The target was a DUF2185 domain-containing protein from the Bacteroidota/Chlorobiota group, with this sequence: MEFKFKDSKNTACFVCNHIFDKSKSVLYVTHDSDGYWQFLCGEDHHTEDDIKVISLLQAVQLDNTINDLYEMPLNVGAERKSITEKWEPFKMND

The starting binder was a nanobody of 121 residues: DVQLVESGGGLVQAGGSLRLSCAASGFTFSRYLMYWGRQAPGKGREWVSGIWPDSGTTAYASSVKGRFTISRDNAKNTLYLQMNNLKPEDTALYYCARLDPGTKGGNKKYWGQGTQVTVSS

Predicted complex (target, then binder):
Amino acid sequence: MEFKFKDSKNTACFVCNHIFDKSKSVLYVTHDSDGYWQFLCGEDHHTEDDIKVISLLQAVQLDNTINDLYEMPLNVGAERKSITEKWEPFKMND
Amino acid sequence: DVQLVESGGGLVQAGGSLRLSCAASGFTFSRYLMYWGRQAPGKGREWVSGIWPDSGTTAYASSVKGRFTISRDNAKNTLYLQMNNLKPEDTALYYCARLDPGTKGGNKKYWGQGTQVTVSS
């Protein structure tokens, strides 16, 4: 398994249940200013009960296409329309 | 109302130790990812250490790994940071934070007021 991130493999990440159960691919990503990552399926209606905390290594194991974001800086997010589309970056507000 | 109150800071000589505490109230403490951050004068905030809701998983910035230990006591609603072998570069305002899982648009954060740590050479 390839792990391209320079972050610790133990970095905390938030994932929605669809990512956790592997029913959907990661379409929305944020890299919080304090170093945490969020990997979501991109659907609008998730609540706190739909989110789990896992390690960055576990997140890569769930969807290895997130390796493409290994250089994404703090306080930046990325979104794509499907797993085959390019990531579109955006600046987060802190 | 979420409240986070840090204590335990002070003046200490290099090589010394301090233990910081963060008393939490107004929420179910055990459900949340908690972390310590710090801000030195004239610098941006730096993440220091985090602890997962299960109290078993922790993470550290490389600059503090091996010297600092984060822990939590969910029964007392308290987050701790044990700081050993302190260096002048550890001088900063230390604050605890609650990080909520986000939706589109990012994660919501709650901050304490901070406790000052000053390490003299």
């Amino acid at each position: 398994m390839e792990f391209k991130f320079k972050d610790s493999k133990n970095t905390a990440c938030f994932v929605c249940n669809h990512i956790f159960d592997k029913s959907k691919s990661v379409l929305y990503v944020t890299h919080d200013s304090d170093g945490y990552w969020q990997f979501l399926c991109g659907e609008d209606h998730h609540t706190e009960d739909d989110i789990k905390v896992i390690s960055l290594l576990q997140a890569v194991q769930l969807d290895n296409t997130i390796n493409d974001l290994y250089e994404m800086p703090l306080n930046v997010g990325a979104e794509r329309k499907s797993i085959t589309e390019k990531w579109e970056p955006f600046k987060m507000n802190d | 109302d979420v409240q986070l109150v840090e204590s335990g800071g002070g003046l200490v000589q290099a090589g010394g130790s301090l233990r910081l505490s963060c008393a939490a109230s107004g929420f179910t403490f055990s459900r949340y990812l908690m972390y310590w951050g710090r801000q030195a004068p004239g610098k941006g905030r730096e993440w220091v250490s985090g602890i997962w809701p299960d109290s078993g998983t922790t993470a550290y910035a490389s600059s503090v790994k091996g010297r600092f230990t984060i822990s939590r006591d969910n029964a007392k609603n308290t987050l701790y940071l044990q700081m050993n072998n302190l260096k002048p570069e550890d001088t900063a305002l230390y604050y605890c934070a609650r990080l909520d899982p986000g939706t589109k648009g990012g994660n919501k954060k709650y901050w304490g007021q901070g406790t000052q740590v000053t390490v003299s050479s």

The site centered on target strands carrying Phe14, Tyr28, Tyr36 and Gln38, bordered by the acidic Asp32 and Asp34. The binder's Leu33 and Leu99 lay against target Phe14 and Tyr36, while its Tyr35 and Lys109 reached the acidic border. Numbering runs sequentially along each chain and follows no antibody scheme. Every structure and binding outcome here was computed, and none was measured.

The first trial changed glycine 106 to asparagine in the binder's CDR3 loop, where the glycine had only grazed target Tyr28, Gln38 and Met92. Basically, the substitution pushed predicted binding upward, and the variant became the working design. Asn106 found no steady partner, so its own contacts did not explain the gain. Elsewhere, binder Trp47 took over from Leu33 against target Phe14, and binder Trp52 gained a hydrogen bond to the backbone of target Ile51.

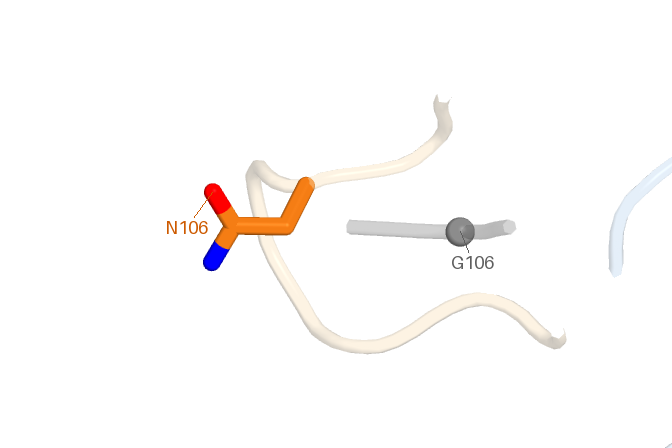
Glycine 106 to asparagine, with the old binder laid onto the new pose, old in gray and new in orange; target residues, blue in close-ups, were too distant to draw. Each close-up shows one of several predicted models, with close polar atoms joined by dashes; a bond that most other predictions lack is treated as absent in the text.

The second trial combined tyrosine 35 to phenylalanine in CDR1 with leucine 99 to isoleucine and lysine 104 to glutamate in CDR3. Tyr35 had hydrogen-bonded to target Asp34, Leu99 had touched target Phe14 and Tyr36, and Lys104 had formed a salt bridge with target Glu79. The binder's predicted hold became far looser. The variant could not be placed reliably on the target. Losing a hydroxyl and reversing a charge were both plausible costs, but the trial did not separate the substitutions.

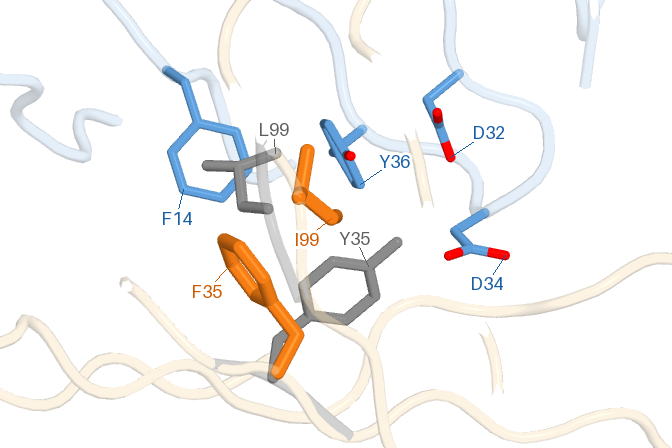
Tyrosine 35 to phenylalanine and leucine 99 to isoleucine, laid onto the earlier pose beside target Phe14, Asp32, Asp34 and Tyr36.

The third trial changed proline 101 to isoleucine, threonine 103 to glycine and asparagine 106 back to glycine, all in CDR3. Pro101 had touched target Ile51, the Thr103 backbone had bonded to target Tyr28, and Asn106 had lacked a partner. Carrying these substitutions, the modeled complex appeared far more stable, and this became the working design. Ile101 spread across target His46, Thr47, Glu48 and Ile51. The Gly103 backbone bonded to that of target His45 and His46, and Gly106 bonded to target Gln38. A larger hydrophobic group and a freer backbone probably helped CDR3 fit this stretch of the target, though no single substitution could be credited.

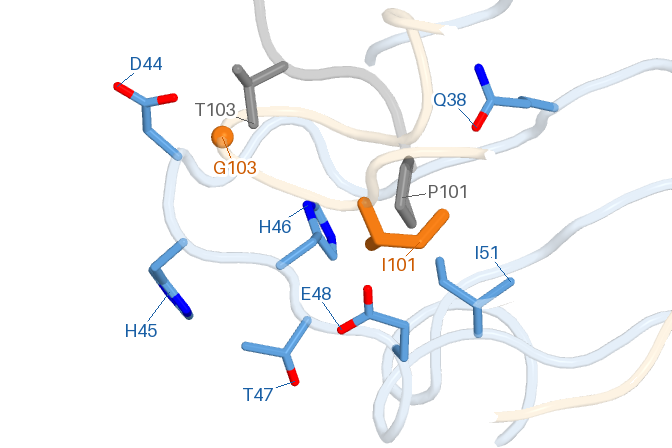
Proline 101 to isoleucine and threonine 103 to glycine, with target Gln38, Asp44 through Glu48, and Ile51.

The fourth trial changed isoleucine 101 to valine, shortening the side chain that lay across target His46, Thr47, Glu48 and Ile51. Its effect on predicted binding was strongly unfavorable. Valine kept only Glu48 and Ile51, and binder Gly103 lost its bonds to target His45 and His46. Isoleucine's extra carbon apparently helped seat the neighboring backbone too.

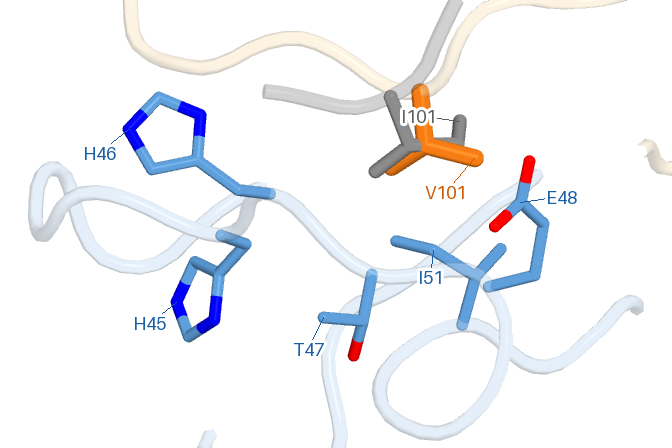
Isoleucine 101 to valine, with target His45 through Glu48 and Ile51.

The fifth trial changed glycine 105 to arginine, at a CDR3 position that had brushed target Gln38, Leu40 and His46. This pushed predicted binding sharply downward. Arginine reached target Phe90, but binder Gly103 again lost its bonds to target His45 and His46. Accommodating the long, charged side chain may have drawn the loop out of place.

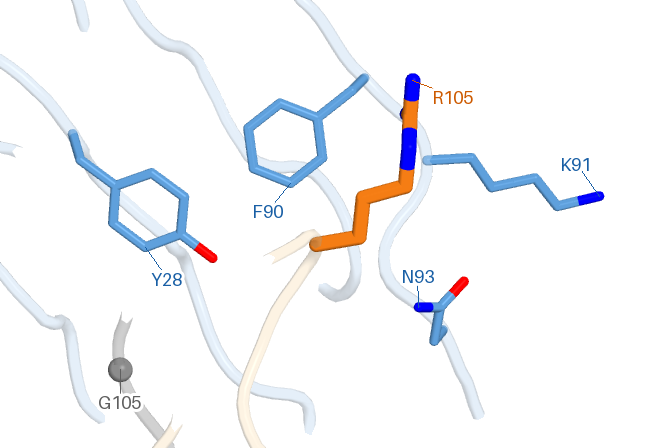
Glycine 105 to arginine, with the old binder laid onto the new pose near target Tyr28, Phe90, Lys91 and Asn93.

The sixth trial changed proline 53 to alanine in CDR2, where the ring had rested on target Glu48. The predicted hold was neither appreciably tighter nor looser, and proline stayed. Ala53 met the same glutamate through a backbone hydrogen bond, which suggested a roughly even exchange.

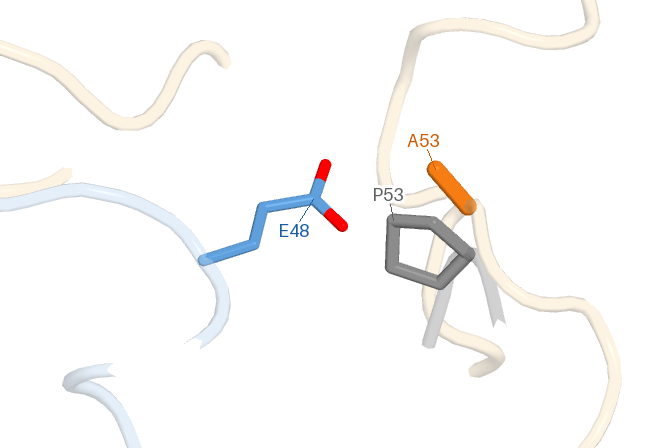
Proline 53 to alanine, beside target Glu48.

The seventh trial changed glycine 105 to isoleucine, glycine 106 to leucine and asparagine 107 to leucine. Gly105 had made only glancing contact, while Gly106 and Asn107 had hydrogen-bonded to target Gln38 and Tyr28, respectively. Carrying all three, the modeled complex appeared about as stable as the working design, which was retained. Ile105 lay against target Tyr28, Thr30 and Leu40, and Leu106 against target Phe14, Gln38 and Ile51, but Leu107 had no lasting partner. The added packing may have been offset by lost flexibility and the lost bond to Tyr28.

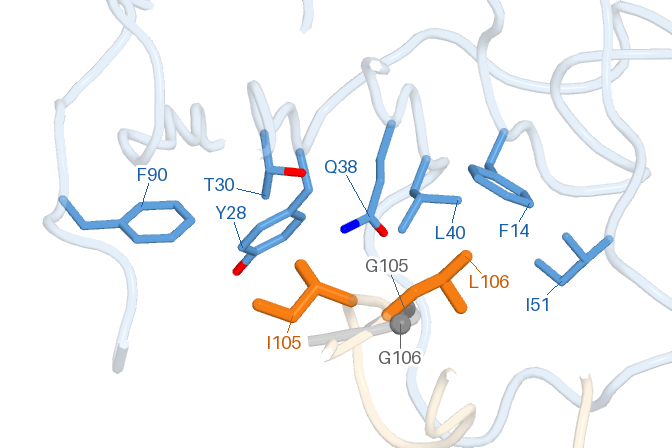
Glycine 105 to isoleucine and glycine 106 to leucine, with target Phe14, Tyr28, Thr30, Gln38, Leu40 and Ile51.

The eighth trial changed tyrosine 35 to methionine. The tyrosine had pressed against target Asp34 and Tyr36 and hydrogen-bonded to the aspartate. The computed effect on binding was strongly unfavorable, and no dependable arrangement of the complex emerged. Methionine, like the earlier phenylalanine, lacked the hydroxyl, so that bond probably mattered, although here the ring was lost as well.

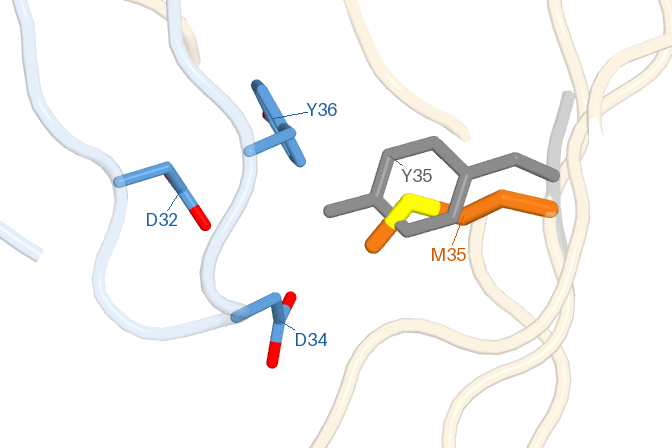
Tyrosine 35 to methionine, with target Asp32, Asp34 and Tyr36.

The ninth trial changed alanine 59 to valine in CDR2, where alanine had touched target Val53. Basically, this drove predicted binding far downward. Valine kept that contact, but binder Trp47 lost its own with Val53, and CDR3 lost backbone bonds to target His46 and Gln38. The branched side chain probably crowded a space suited to a methyl group.

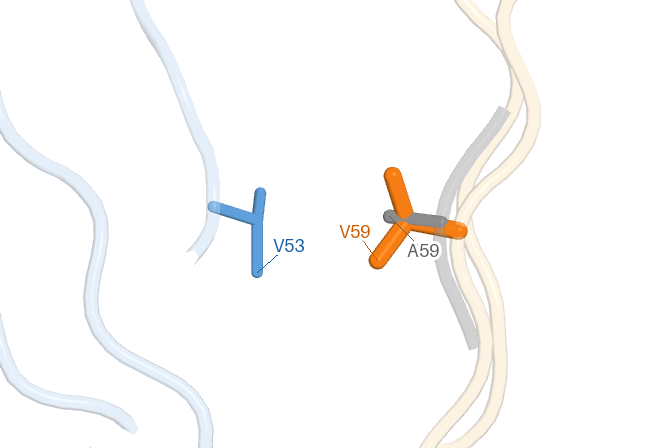
Alanine 59 to valine, beside target Val53.

The tenth trial combined tryptophan 52 to valine, glycine 105 to arginine and lysine 109 to arginine. In CDR2, Trp52 had covered target Glu48, Ile51 and Val53. In CDR3, Gly105 had skimmed the surface and Lys109 had formed salt bridges with target Asp32 and Asp34. The predicted hold was far looser. The binder shifted, with Val52 scarcely reaching the target and Arg105 meeting target Phe90. Arg109 kept the salt bridges and added one to target Asp94, so the missing indole and the previously costly Arg105 were the likelier causes.

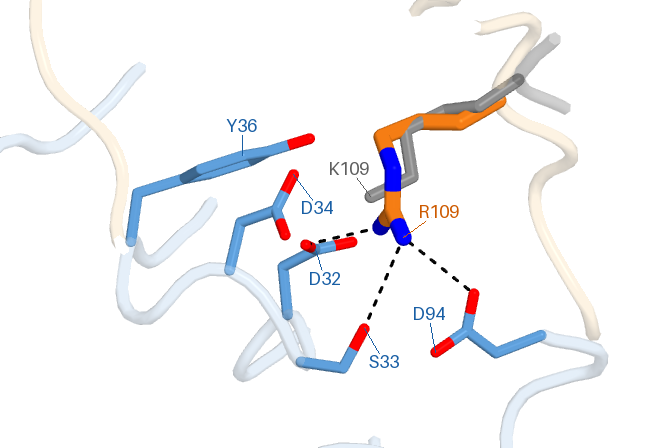
Lysine 109 to arginine, with target Asp32, Ser33, Asp34, Tyr36 and Asp94.

The eleventh trial changed glycine 103 to serine, where the binder's backbone had paired with that of target His45 and His46. Carrying serine, the modeled complex appeared less stable than the working design. Those bonds gave way to faint contact with target Asp44, His45 and His46. So close an approach probably required either the absence of a side chain or backbone angles that glycine adopts most easily.

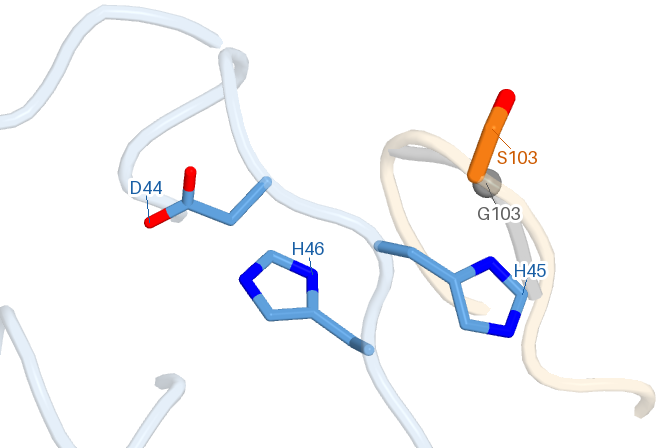
Glycine 103 to serine, with target Asp44, His45 and His46.

The twelfth trial changed leucine 99 to isoleucine on its own. The leucine had leaned on target Phe14. The effect on predicted binding was strongly unfavorable. Isoleucine met target Tyr36 instead, and binder Ile101 came away from target His46 and Thr47. Branching next to the backbone seemed to disturb the loop, even with size unchanged.

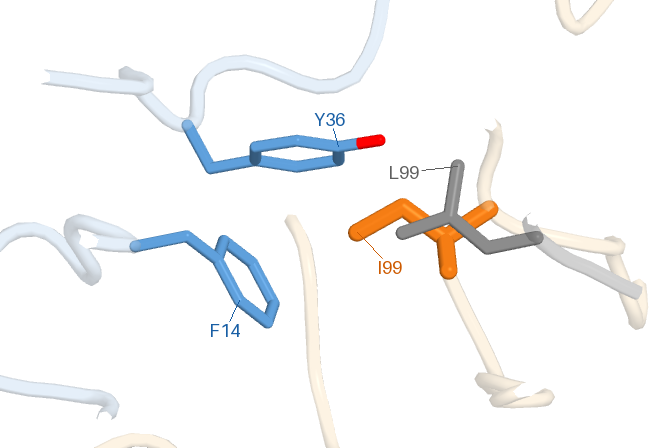
Leucine 99 to isoleucine, with target Phe14 and Tyr36.

The thirteenth trial changed leucine 99 to phenylalanine, at the same contact with target Phe14. This pushed predicted binding upward, and the variant became the working design. The ring spanned target Phe14, Tyr36 and Gln38, and binder Tyr35 gained a hydrogen bond to Tyr36, although binder Arg45 lost its salt bridge to target Asp34. A broad, flat side chain probably filled this aromatic patch better than either aliphatic one.

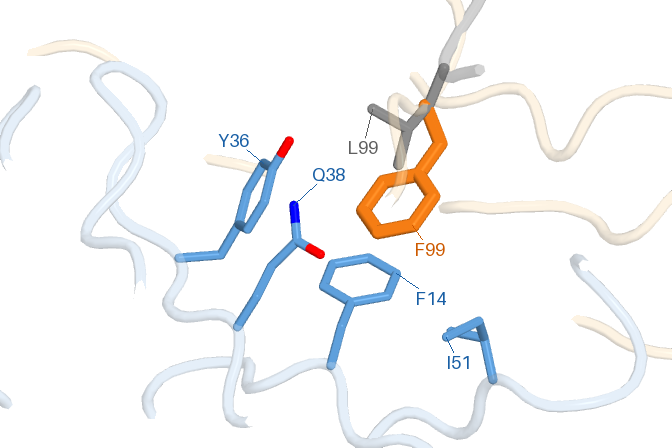
Leucine 99 to phenylalanine, with target Phe14, Tyr36, Gln38 and Ile51.

The fourteenth trial changed lysine 109 to tryptophan, replacing the salt-bridge partner of target Asp32 and Asp34. The binder's predicted hold became much looser. Its placement was too uncertain for new contacts to be read, but a bulky, neutral ring was presumably a poor match for neighboring carboxylates.

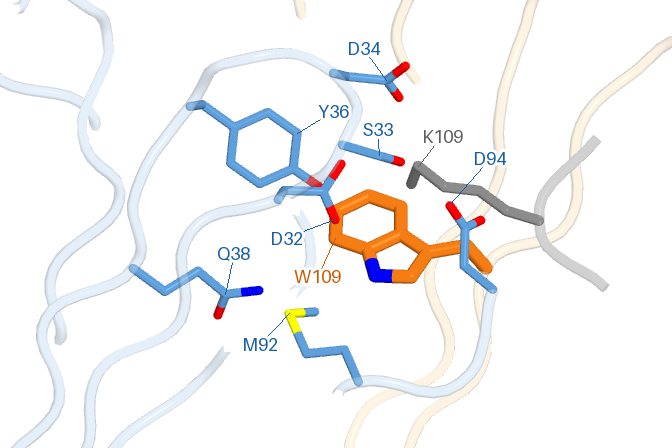
Lysine 109 to tryptophan, laid onto the earlier pose near target Asp32, Ser33, Asp34, Tyr36 and Asp94.

The fifteenth trial changed glycine 102 to arginine in CDR3, where the backbone had hydrogen-bonded to target Tyr28 and Gln38. With arginine, the modeled complex appeared far less stable than the working design. Those bonds survived, and the side chain touched target Tyr28 and Leu40 and bonded to the backbone of target Gly42. Binder Tyr35 lost its bond to target Tyr36, and binder Trp52 its packing against target Glu48, but the contacts did not readily explain so large a loss.

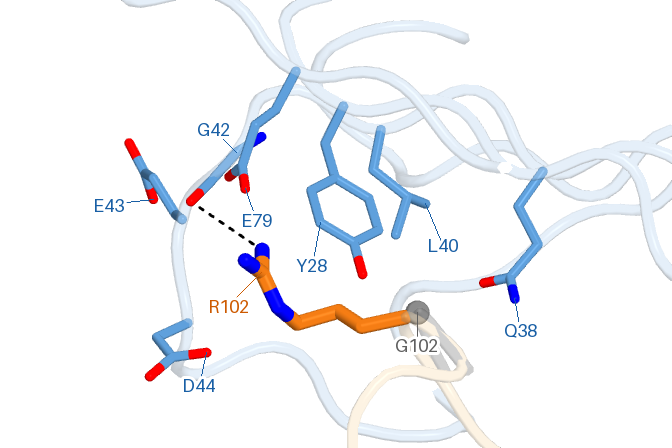
Glycine 102 to arginine, with target residues including Tyr28, Gln38, Leu40 and Gly42.

The sixteenth trial changed asparagine 107 to aspartate. The asparagine had lightly touched target Asn93 and Asp94. The computed effect on binding was unfavorable. Asp107 held no steady contact, and binder Lys109 lost its salt bridge to target Asp32. The new negative charge may have been repelled by this acidic region or competed for the lysine.

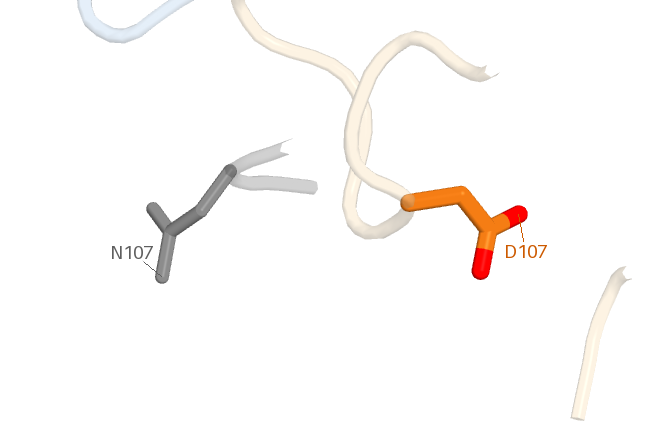
Asparagine 107 to aspartate, with the old binder laid onto the new pose and no target residue near enough to draw.

The seventeenth trial combined tryptophan 52 to threonine, phenylalanine 99 to leucine and asparagine 107 to leucine. Trp52 had covered target Glu48 and Ile51 through Val53, bonding to the target backbone. Phe99 had spanned target Phe14, Tyr36 and Gln38, while Asn107 had hardly engaged. Together, the substitutions pushed predicted binding steeply downward. Thr52 and Leu107 had no lasting partners, and Leu99 fell short of Gln38. Losing the indole probably compounded the cost of returning to leucine.

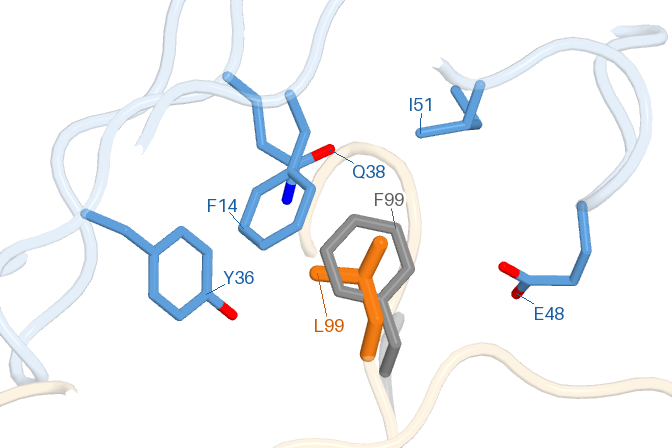
Phenylalanine 99 to leucine, with target Phe14, Tyr36, Gln38, Glu48 and Ile51.

The eighteenth trial changed lysine 109 to asparagine, again at the salt bridges to target Asp32 and Asp34. The predicted hold was far looser. The shorter, neutral amide made no stable contact, which suggested that bulk alone had not accounted for the tryptophan result.

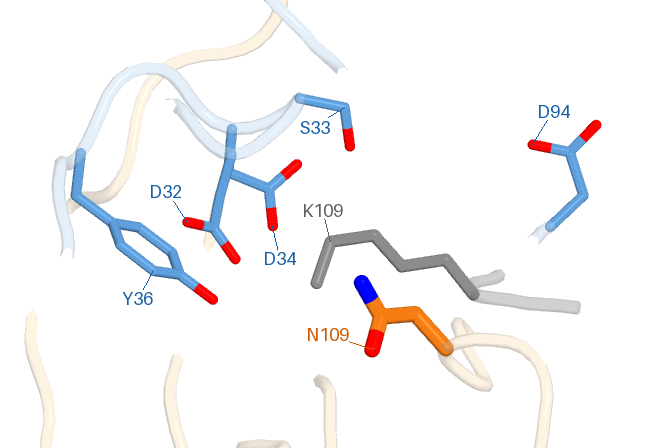
Lysine 109 to asparagine, with target Asp32, Ser33, Asp34, Tyr36 and Asp94.

The nineteenth trial changed lysine 109 to serine, opposite the same target aspartates. Carrying serine, the modeled complex appeared far less stable than the working design. Serine found no steady partner, and, as with asparagine, binder Tyr35 lost its bond to target Tyr36. Polarity apparently could not replace lysine's reach and positive charge.

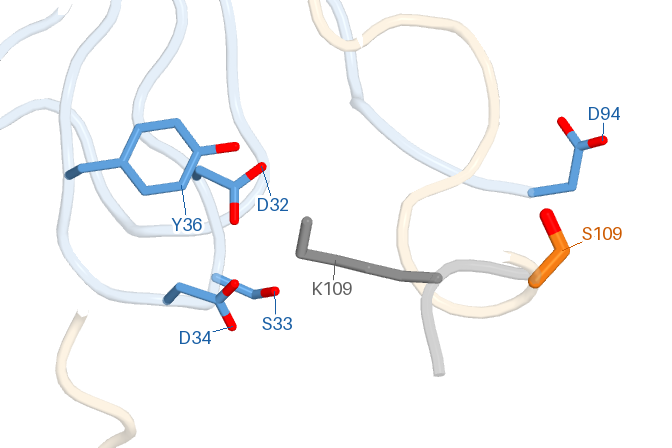
Lysine 109 to serine, with target Asp32, Ser33, Asp34, Tyr36 and Asp94.

The best design overall was that of the thirteenth trial, predicted to bind far better than the start. It carried leucine 99 to phenylalanine, proline 101 to isoleucine and threonine 103 to glycine: DVQLVESGGGLVQAGGSLRLSCAASGFTFSRYLMYWGRQAPGKGREWVSGIWPDSGTTAYASSVKGRFTISRDNAKNTLYLQMNNLKPEDTALYYCARFDIGGKGGNKKYWGQGTQVTVSS

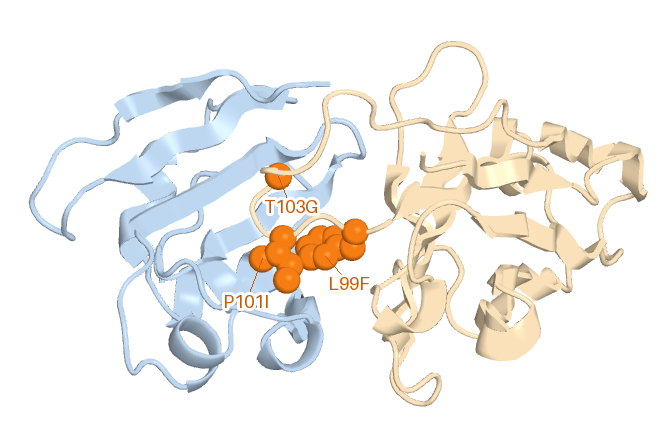
The whole final complex, with the target pale blue, the binder pale orange and the side chains that differ from the start as orange spheres.

Taken together, the predictions favored a binder with phenylalanine at 99 against target Phe14 and Tyr36, isoleucine at 101 across target His46 through Glu48 and Ile51, and glycines at 102 and 103, where the backbone came close to the target. At target Asp32 and Asp34, they favored a long, positive side chain at binder position 109 and a hydrogen-bonding tyrosine at 35. Lysine served at 109, while arginine was never tested alone. Near target Val53, they favored a small alanine at binder position 59 and probably tryptophan at 52, which was replaced only in combinations.

Alanine at binder position 53 and a hydrophobic run from 105 to 107 were tolerated without predicted gain. The predictions argued against isoleucine at 99, valine at 59 or 101, serine at 103, arginine at 102 or 105, a negative charge at 107 and a neutral residue at 109. Added contacts were not enough on their own: the favored design enlarged its hydrophobic contact while keeping CDR3 seated and Lys109 paired with the target's acidic border.